The target is a SUKH-4 family immunity protein from Micromonospora.

Target sequence: MIEDLVHGVSFRTTPMMYRLAYFDDEDEAFHHAWDYGALPDTGEVREWGRQNRFVNSTVNHWLCSLHLVGTWLTHSTVIDRWDEDAEAEDQALAEIDDLLDRIGAIDPAAIGDGAHETQFWPAALGRWLY

Starting minibinder sequence: MKYTREELLEIIFYLFVSAMVFIFSQYSDNFEEDAEYFASFFEDEEMRELFLEVHEELSKIDLSSPEGREEFMEILKDFYQDLLNR

In silico complex, binder last:
């Protein structure tokens, strides 16, 4: 995975985007599902594949959003227990709402109206639990 | 789809590394100004200082060589571990 990413530093330039990252596994289902790219004209980062969603306004905003999410994943005491009872689930959902608020403070476009069909972060954070 | 915490952290690390690689490959010639901009998003002064130090180390690496790419990845791995332990 990391070696593939480093070899991908040259980024394949297409008329549509610079490919930043992709998911790949032995059975190829994962690879065909998600790519991340930056649009050359606007600099915006998008998810590409089965879904095409807005991620962040720039790679800079993306890096900061990834840091916030990684920090949450490291420090949350409820993410592993969200399905044990309603209180744990409620706390996990509140933590996600707070995380989305923080991402929106950095990059309001990343949140938009929160629509899961168009906005990556709202869709991904909920889906990762469920 | 449901992921474990560990699986999600691996995904986030991969994406974080890809963002850093892109930044260094596309912005590297003028990145001192951009490094201060990135650092301003970290609320913790220790994390801002660590990021700037890591950025300085990474900016010196020749990514066209396998040895450079390996060193780059090791530095990023160490930085990511520090980030997780803040």
């Amino acid at each position: 995975m990391i070696e593939d990413l480093v070899h991908g530093v040259s980024f394949r330039t297409t008329p549509m985007m610079y490919r930043l990252a992709y998911f790949d596994d032995e059975d190829e289902a994962f690879h065909h599902a998600w790519d991340y790219g930056a649009l050359p004209d606007t600099g915006e980062v998008r998810e590409w594949g089965r879904q095409n969603r807005f991620v962040n306004s720039t790679v800079n905003h993306w890096l900061c959003s990834l840091h916030l999410v990684g920090t949450w994943l490291t420090h949350s005491t409820v993410i592993d227990r969200w399905d044990e009872d309603a209180e744990a689930e409620d706390q996990a959902l509140a933590e996600i709402d707070d995380l989305l608020d923080r991402i929106g403070a950095i990059d309001p476009a990343a949140i938009g109206d929160g629509a899961h069909e168009t906005q990556f972060w709202p869709a991904a954070l909920g889906r990762w639990l469920y | 789809m449901k992921y474990t915490r560990e699986e999600l952290l691996e995904i986030i690390f991969y994406l974080f590394v890809s963002a850093m690689v892109f930044i260094f490959s596309q912005y590297s010639d003028n990145f001192e100004e951009d490094a201060e901009y990135f650092a301003s998003f970290f609320e913790d002064e220790e994390m801002r200082e660590l990021f700037l130090e890591v950025h300085e180390e990474l900016s010196k690496i020749d990514l066209s060589s396998p040895e450079g790419r390996e060193e780059f990845m090791e530095i990023l791995k160490d930085f990511y571990q520090d980030l997780l332990n803040r």

All structures and effects on binding described here are computed predictions, not laboratory measurements.

Is the binder variant combining p.Lys2Arg and p.Tyr37Phe affinity-enhancing, affinity-reducing or affinity-neutral? Strongly affinity-enhancing, as predicted. Binder position 2 trades packing against target Trp82 and a salt bridge to target Asp83 for a backbone-to-backbone hydrogen bond with target Trp128. Without its hydroxyl, the binder's ring at 37 reaches target His61 and Cys64 as well as Asn60, suggesting a closer fit. Either edit could be responsible, and both enter the baseline, the best design so far.

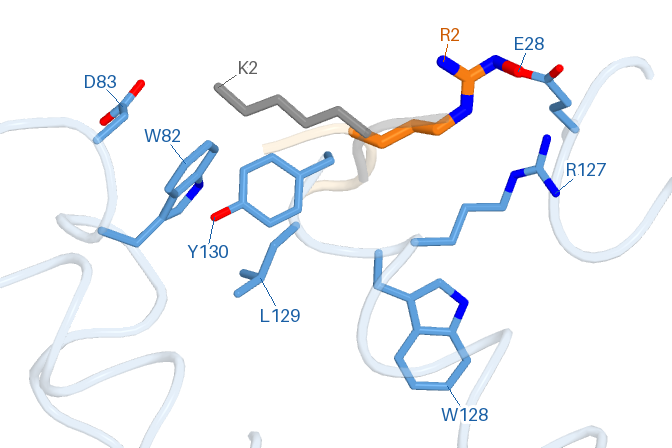
The p.Lys2Arg edit, old side chain gray and new orange, with target residues including Trp82, Asp83 and Trp128 in blue. These views use one predicted model apiece and draw its polar contacts as dashes; the description keeps to bonds found in a majority of the models.

Is the variant with p.Arg2Lys, p.Arg5Lys and p.Leu15Lys worse at binding than the baseline? Yes, it is predicted to be far worse, and it cannot be placed reliably. In the baseline, binder Arg5 pairs with target Asp80 and hydrogen-bonds to the backbone of target Leu73 and Ser76. Binder Leu15 nestles among target Phe23, Tyr36, Trp62 and Leu66. Burying a charge there is plausibly costly, though that edit is not isolated.

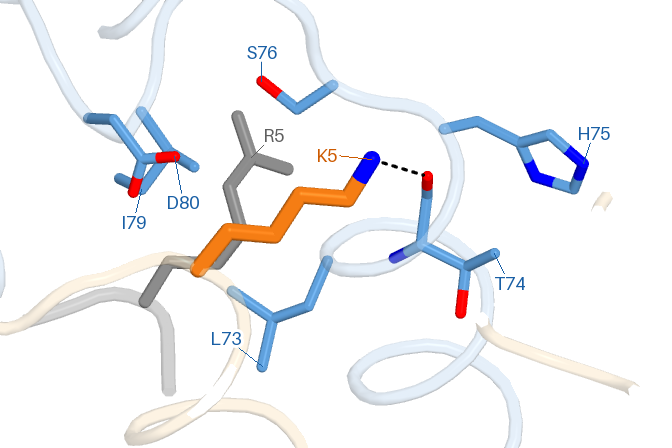
The p.Arg5Lys edit beside target Leu73, Ser76 and Asp80.

What is the verdict on p.Ala19Val, p.Ile23Thr and p.Phe38Ile: tighter, looser or the same binding? Much looser, by prediction. Binder Val19 adds target Val59 to alanine's partners, Trp62 and Leu63, while binder Thr23 keeps isoleucine's contact with that valine. Binder position 38 exchanges target His67 for Asn60. Crowding at 19, polarity at 23 or the missing ring at 38 might each suit this largely hydrophobic patch poorly.

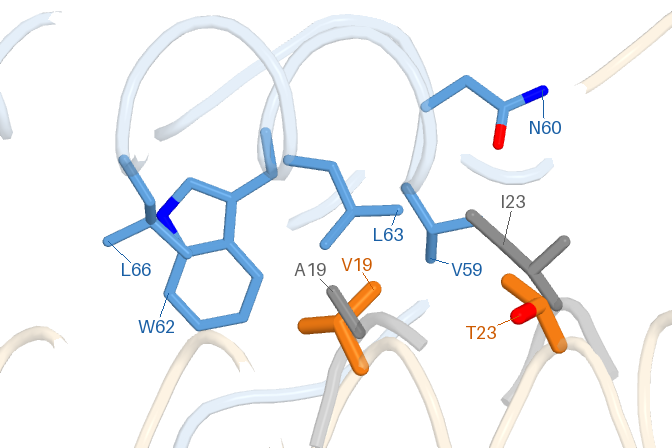
The p.Ala19Val and p.Ile23Thr edits with target Val59, Trp62 and Leu63.

If we swap in p.Ala19Gly and p.Asp62Asn, does the binder hold on any differently? Yes, its predicted hold weakens. Binder Ala19 rests against target Trp62 and Leu63, which glycine only grazes, and binder position 62 has no lasting contact either way. The likelier cause is glycine, which removes a packing methyl group and tends to destabilise helices.

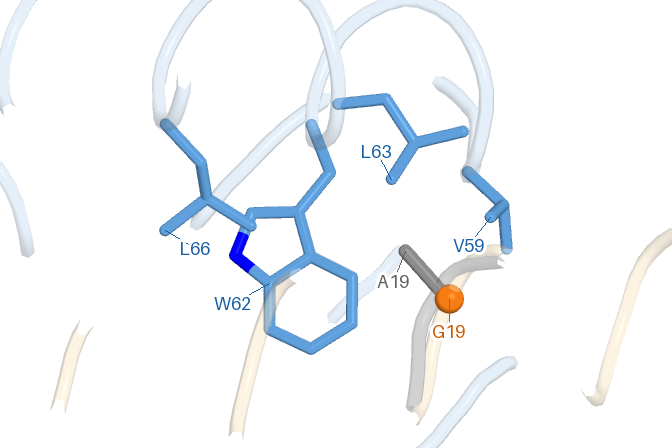
The p.Ala19Gly edit near target Val59, Trp62 and Leu63.

Would the variant with p.Leu8Lys, p.Phe16Tyr and p.Phe22Pro bind better or worse than the baseline? Far worse, the prediction says, with no dependable bound arrangement. All the replaced residues meet hydrophobic surface: binder Leu8 at target Leu73 and Trp128, binder Phe16 at target Leu63, and binder Phe22 around target Leu20 and Val59. A charge, a hydroxyl or a helix-breaking proline could each disrupt this face of the first helix.

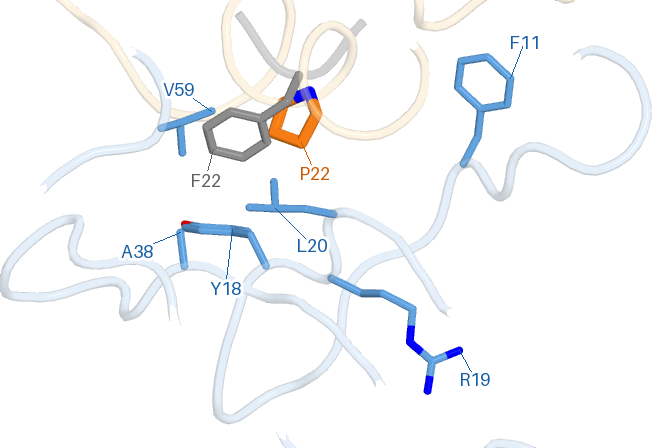
The p.Phe22Pro edit among target Phe11, Tyr18, Leu20 and Val59.

Does the combination of p.Tyr14Glu, p.Phe37Tyr and p.Asp82Glu enhance affinity, reduce it or leave it alone? It sharply reduces computed affinity. The binder shifts, and its position 14 gives up target Leu5, Ala21, Phe23 and a hydrogen bond to the Tyr22 backbone, merely brushing target His7. Binder Tyr37 retains only target Asn60, and binder position 82 stays disengaged. Since this undoes part of the earlier successful pair, Glu14 cannot take sole blame.

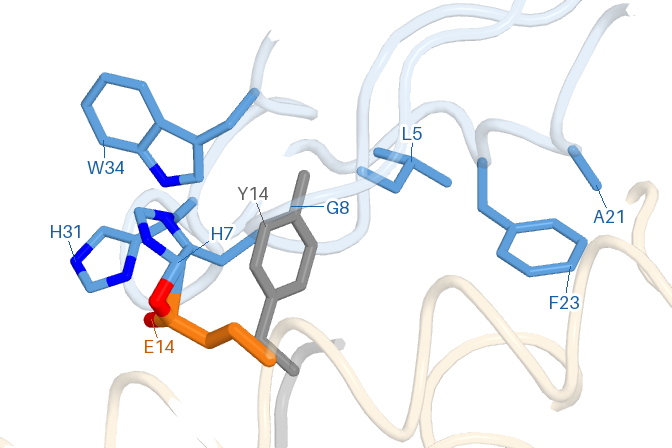
The p.Tyr14Glu edit with target Leu5, His7, Ala21 and Phe23.

Is the variant with p.Arg2Lys and p.Leu9Phe a poorer binder than the baseline? Yes, it is modelled as poorer. Binder Lys2 recovers the salt bridge to target Asp83 but loses the backbone bond to target Trp128. Binder Phe9 meets target Leu73, as leucine does. This fits a preference for arginine at 2, although the bulkier ring could also matter.

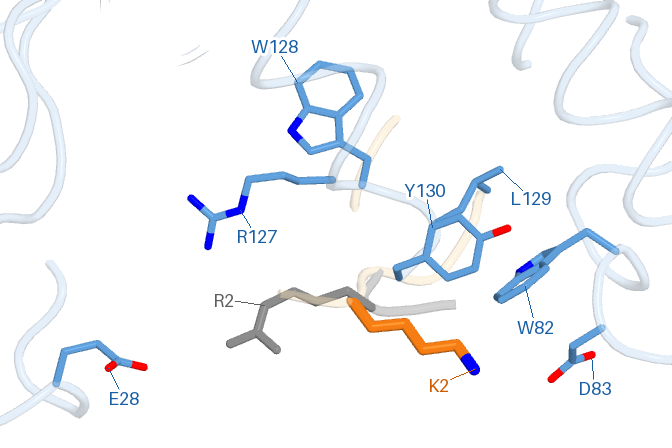
The p.Arg2Lys edit near target Asp83, Trp128 and Tyr130.

Tighter, looser or the same: how is binding with p.Phe41Tyr, p.Arg69Lys and p.Leu84Tyr? Looser, as computed. Binder Tyr41 adds target Cys64 to Ile106, and binder position 69 has no stable partner. Binder Tyr84 replaces a backbone bond to target His75 with hydrogen bonds to target His67 and Thr74. Meanwhile binder Phe42 loses target Cys64 and Leu68, so the new contacts may come at the expense of existing packing.

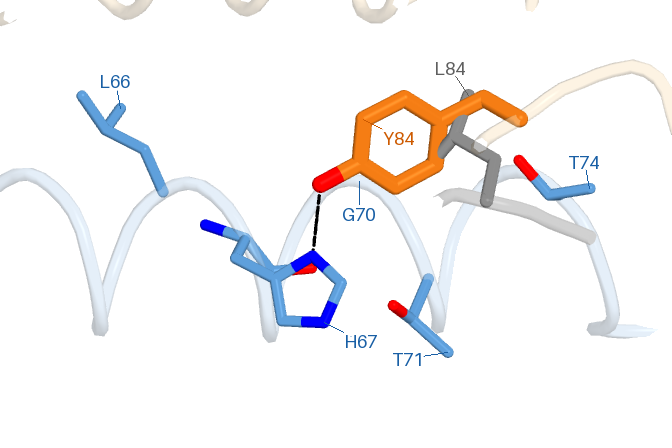
The p.Leu84Tyr edit beside target His67, Gly70, Thr71 and Thr74.

With p.Ile11Met, p.Tyr80Phe and p.Leu84Thr swapped in, does the binder's grip change? Yes, it is predicted to hold on better, and this variant becomes the baseline. Binder Met11 keeps isoleucine's contact with target Phe23, while positions 80 and 84 withdraw from target Gly70. The binder resettles, bringing its Phe16 and His55 against target His67, the latter with a hydrogen bond. That repositioning may explain the gain better than any edited residue's own contacts.

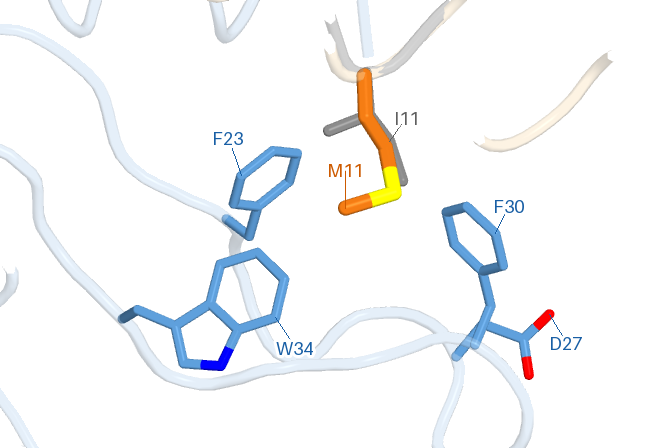
The p.Ile11Met edit with target Phe23, Phe30 and Trp34.

Would the variant with p.Leu58Ser, p.Ser59Asn and p.Phe72Gln bind the target better or worse than the baseline? Much worse, in the prediction. Binder Phe72 lies against target Leu63, Cys64 and His67, whereas glutamine offers just a hydrogen bond to that histidine. Binder Asn59 settles onto target Thr71, and binder position 58 remains marginal. Replacing large hydrophobic residues with polar ones may undermine both the interface and the binder's own core.

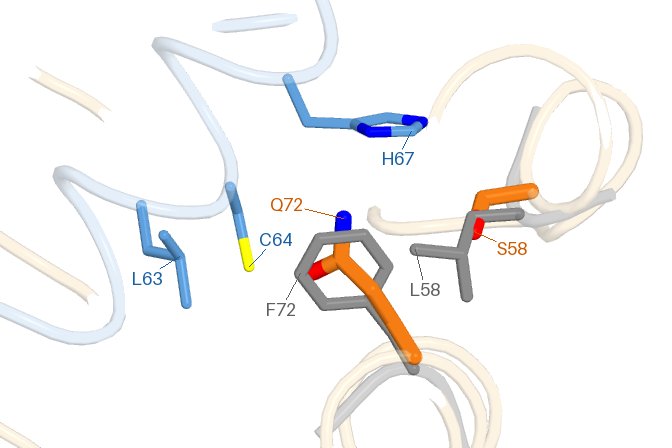
The p.Phe72Gln and p.Leu58Ser edits near target Leu63, Cys64 and His67.

Should p.Tyr14Trp, p.Met20Glu and p.His55Asn together be categorised as affinity-enhancing, affinity-reducing or affinity-neutral? Strongly affinity-reducing, as modelled. The binder moves, and its Trp14 leaves target Ala21, Tyr22 and Phe23 for Asp4. Binder Glu20 presses a charged side chain against hydrophobic target Leu63, which methionine only skims, and binder Asn55 loses target His67 and Gly70. Any of these could contribute.

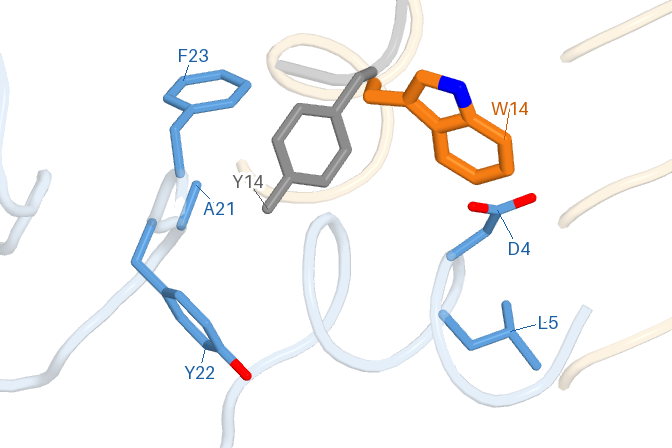
The p.Tyr14Trp edit with target Asp4, Ala21, Tyr22 and Phe23.

Is the variant with p.Leu9Ile, p.Phe22Tyr and p.Pro66Glu worse at binding? No, it is predicted to be about equivalent, so the baseline stands. Binder Ile9 still meets target Leu73, binder Tyr22 keeps target Leu20 and Val59 while adding Tyr18, and binder position 66 stays out of steady contact. The conservative edits apparently preserve the packing that matters.

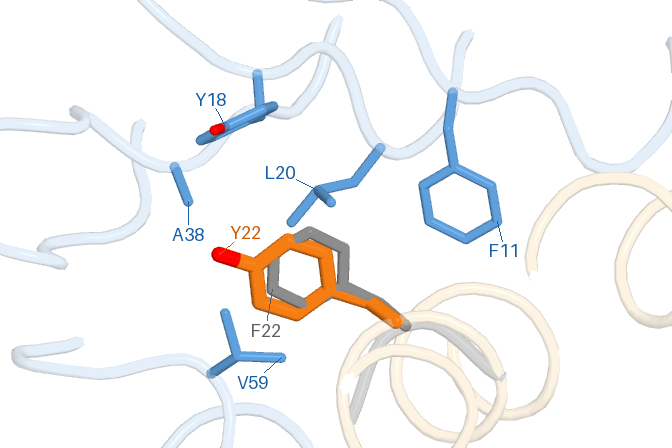
The p.Phe22Tyr edit among target Tyr18, Leu20 and Val59.

What is the verdict on p.Ile12Thr, p.Tyr14Asp and p.Leu76Ser: tighter, looser or the same? Predicted binding is about the same, and the edits are not kept. Binder Thr12 retains target Leu66 and Val69, binder Asp14 leaves target Ala21, Tyr22 and Phe23 for Leu5, and binder Ser76 largely releases target Leu63. Binder Tyr14 thus seems dispensable here, a warning against blaming earlier setbacks simply on its loss.

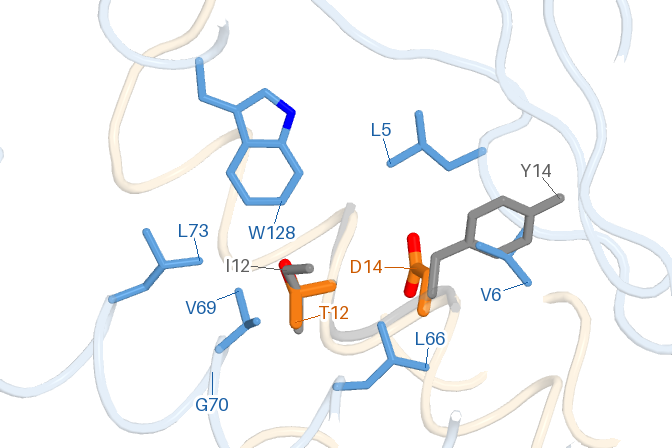
The p.Ile12Thr and p.Tyr14Asp edits with target Leu5, Leu66 and Val69.

If we introduce p.Leu9Ile and p.Ser59Lys, does the binder hold on differently? Not really; the expected hold is much as before, and the baseline stays. Binder Ile9 adds target Thr74 to Leu73. Binder Lys59 hydrogen-bonds to target His75, whereas serine hardly reaches the target. These extra contacts bring no evident benefit.

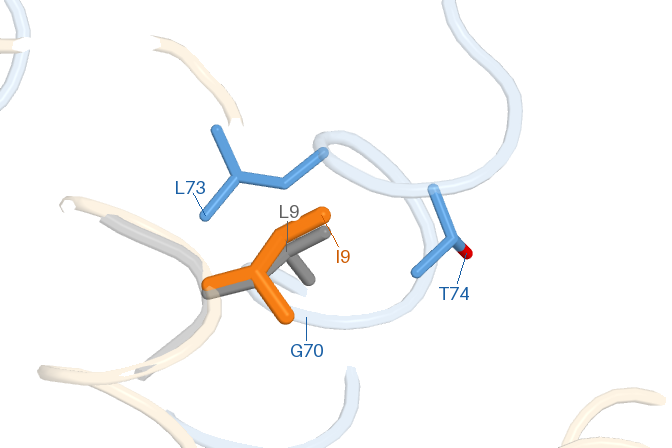
The p.Leu9Ile edit beside target Gly70, Leu73 and Thr74.

Would the variant with p.Ile12Val and p.Phe22Tyr bind better or worse? Neither; it is computed to be about level and is not adopted. Binder Val12 keeps target Leu66 and trades Val69 for Leu73 and Trp128, while binder Tyr22 preserves the ring's contacts with target Leu20 and Val59. Both sites appear to accept similarly shaped side chains.

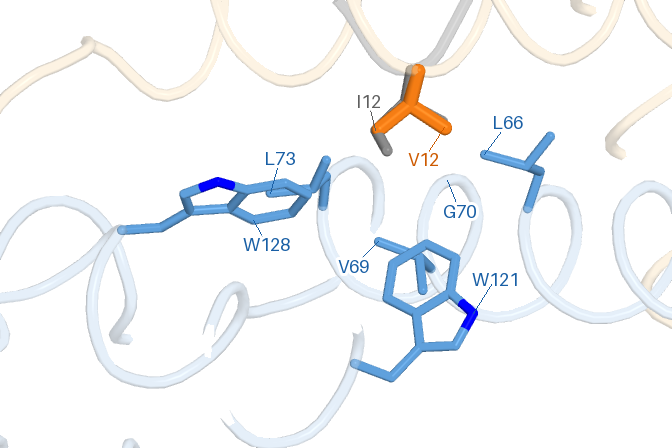
The p.Ile12Val edit among target Leu66, Val69, Leu73 and Trp128.

Is the variant with p.Val21Leu, p.Asp34Phe and p.Phe41Asn affinity-enhancing, affinity-reducing or affinity-neutral? Affinity-enhancing, by prediction, and it becomes the baseline. The binder shifts and these previously idle positions engage: Leu21 with target Phe11, Phe34 with target Asn60 and Leu63, and Asn41 with target Cys64 and Ile106. Broader hydrophobic coverage plausibly helps, though no edit can be credited alone. The gain comes despite binder Tyr14 losing its hydrogen bond to target Tyr22.

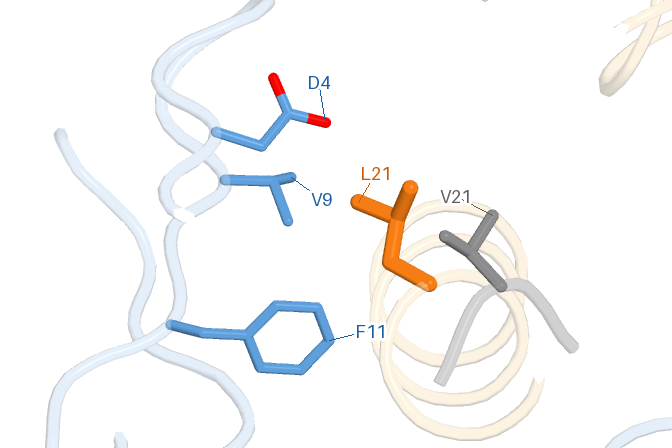
The p.Val21Leu edit near target Asp4, Val9 and Phe11.

Is the variant with p.Arg5His and p.Phe37Ala worse at binding than the baseline? Yes, it is predicted to be worse. Binder His5 still hydrogen-bonds to target Leu73 and Asp80, but lacks arginine's salt bridge and its bond to the target Ser76 backbone. Binder Ala37 scarcely reaches target Asn60, where phenylalanine covers both Asn60 and His61. The binder also shifts, and either loss could be responsible.

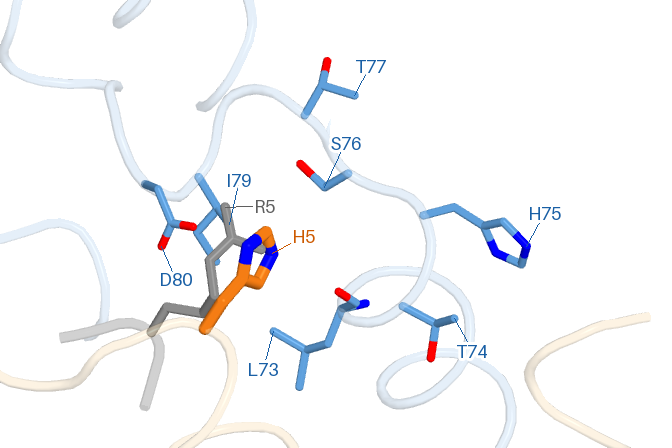
The p.Arg5His edit with target Leu73, Ser76, Ile79 and Asp80.

The best design overall carries p.Lys2Arg, p.Ile11Met, p.Val21Leu, p.Asp34Phe, p.Tyr37Phe, p.Phe41Asn, p.Tyr80Phe and p.Leu84Thr, and is predicted to bind far better than the start.

Final sequence: MRYTREELLEMIFYLFVSAMLFIFSQYSDNFEEFAEFFASNFEDEEMRELFLEVHEELSKIDLSSPEGREEFMEILKDFFQDLTNR

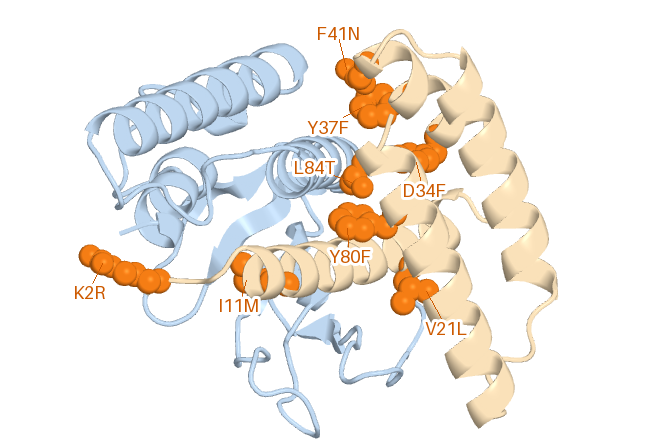
The whole final complex, with the target pale blue, the binder pale orange and side chains that differ from the start as orange spheres.

The predictions favor a binder whose first helix presents a continuous hydrophobic face: Leu8 and Met11 toward target Trp128, Leu15 among target Phe23, Tyr36, Trp62 and Leu66, and Phe16, a small Ala19 and Ile23 around target Leu63. Binder position 22 accepts phenylalanine or tyrosine, while 9 and 12 tolerate similar branched residues. Arginine appears preferred at binder positions 2 and 5, the latter pairing with target Asp80. On the binder's second helix, the predictions favor phenylalanines at 34, 37, 38 and 42, covering the target from Asn60 to Leu68.

Most of these preferences are inferred from grouped edits. With that caution, the predictions argue against charges at binder positions 8, 15 and 20, glycine or proline within the first helix, and stripping the rings from 37, 38 or 72. They give no consistent reward for extra hydrogen bonds, particularly where hydrophobic packing is lost in exchange.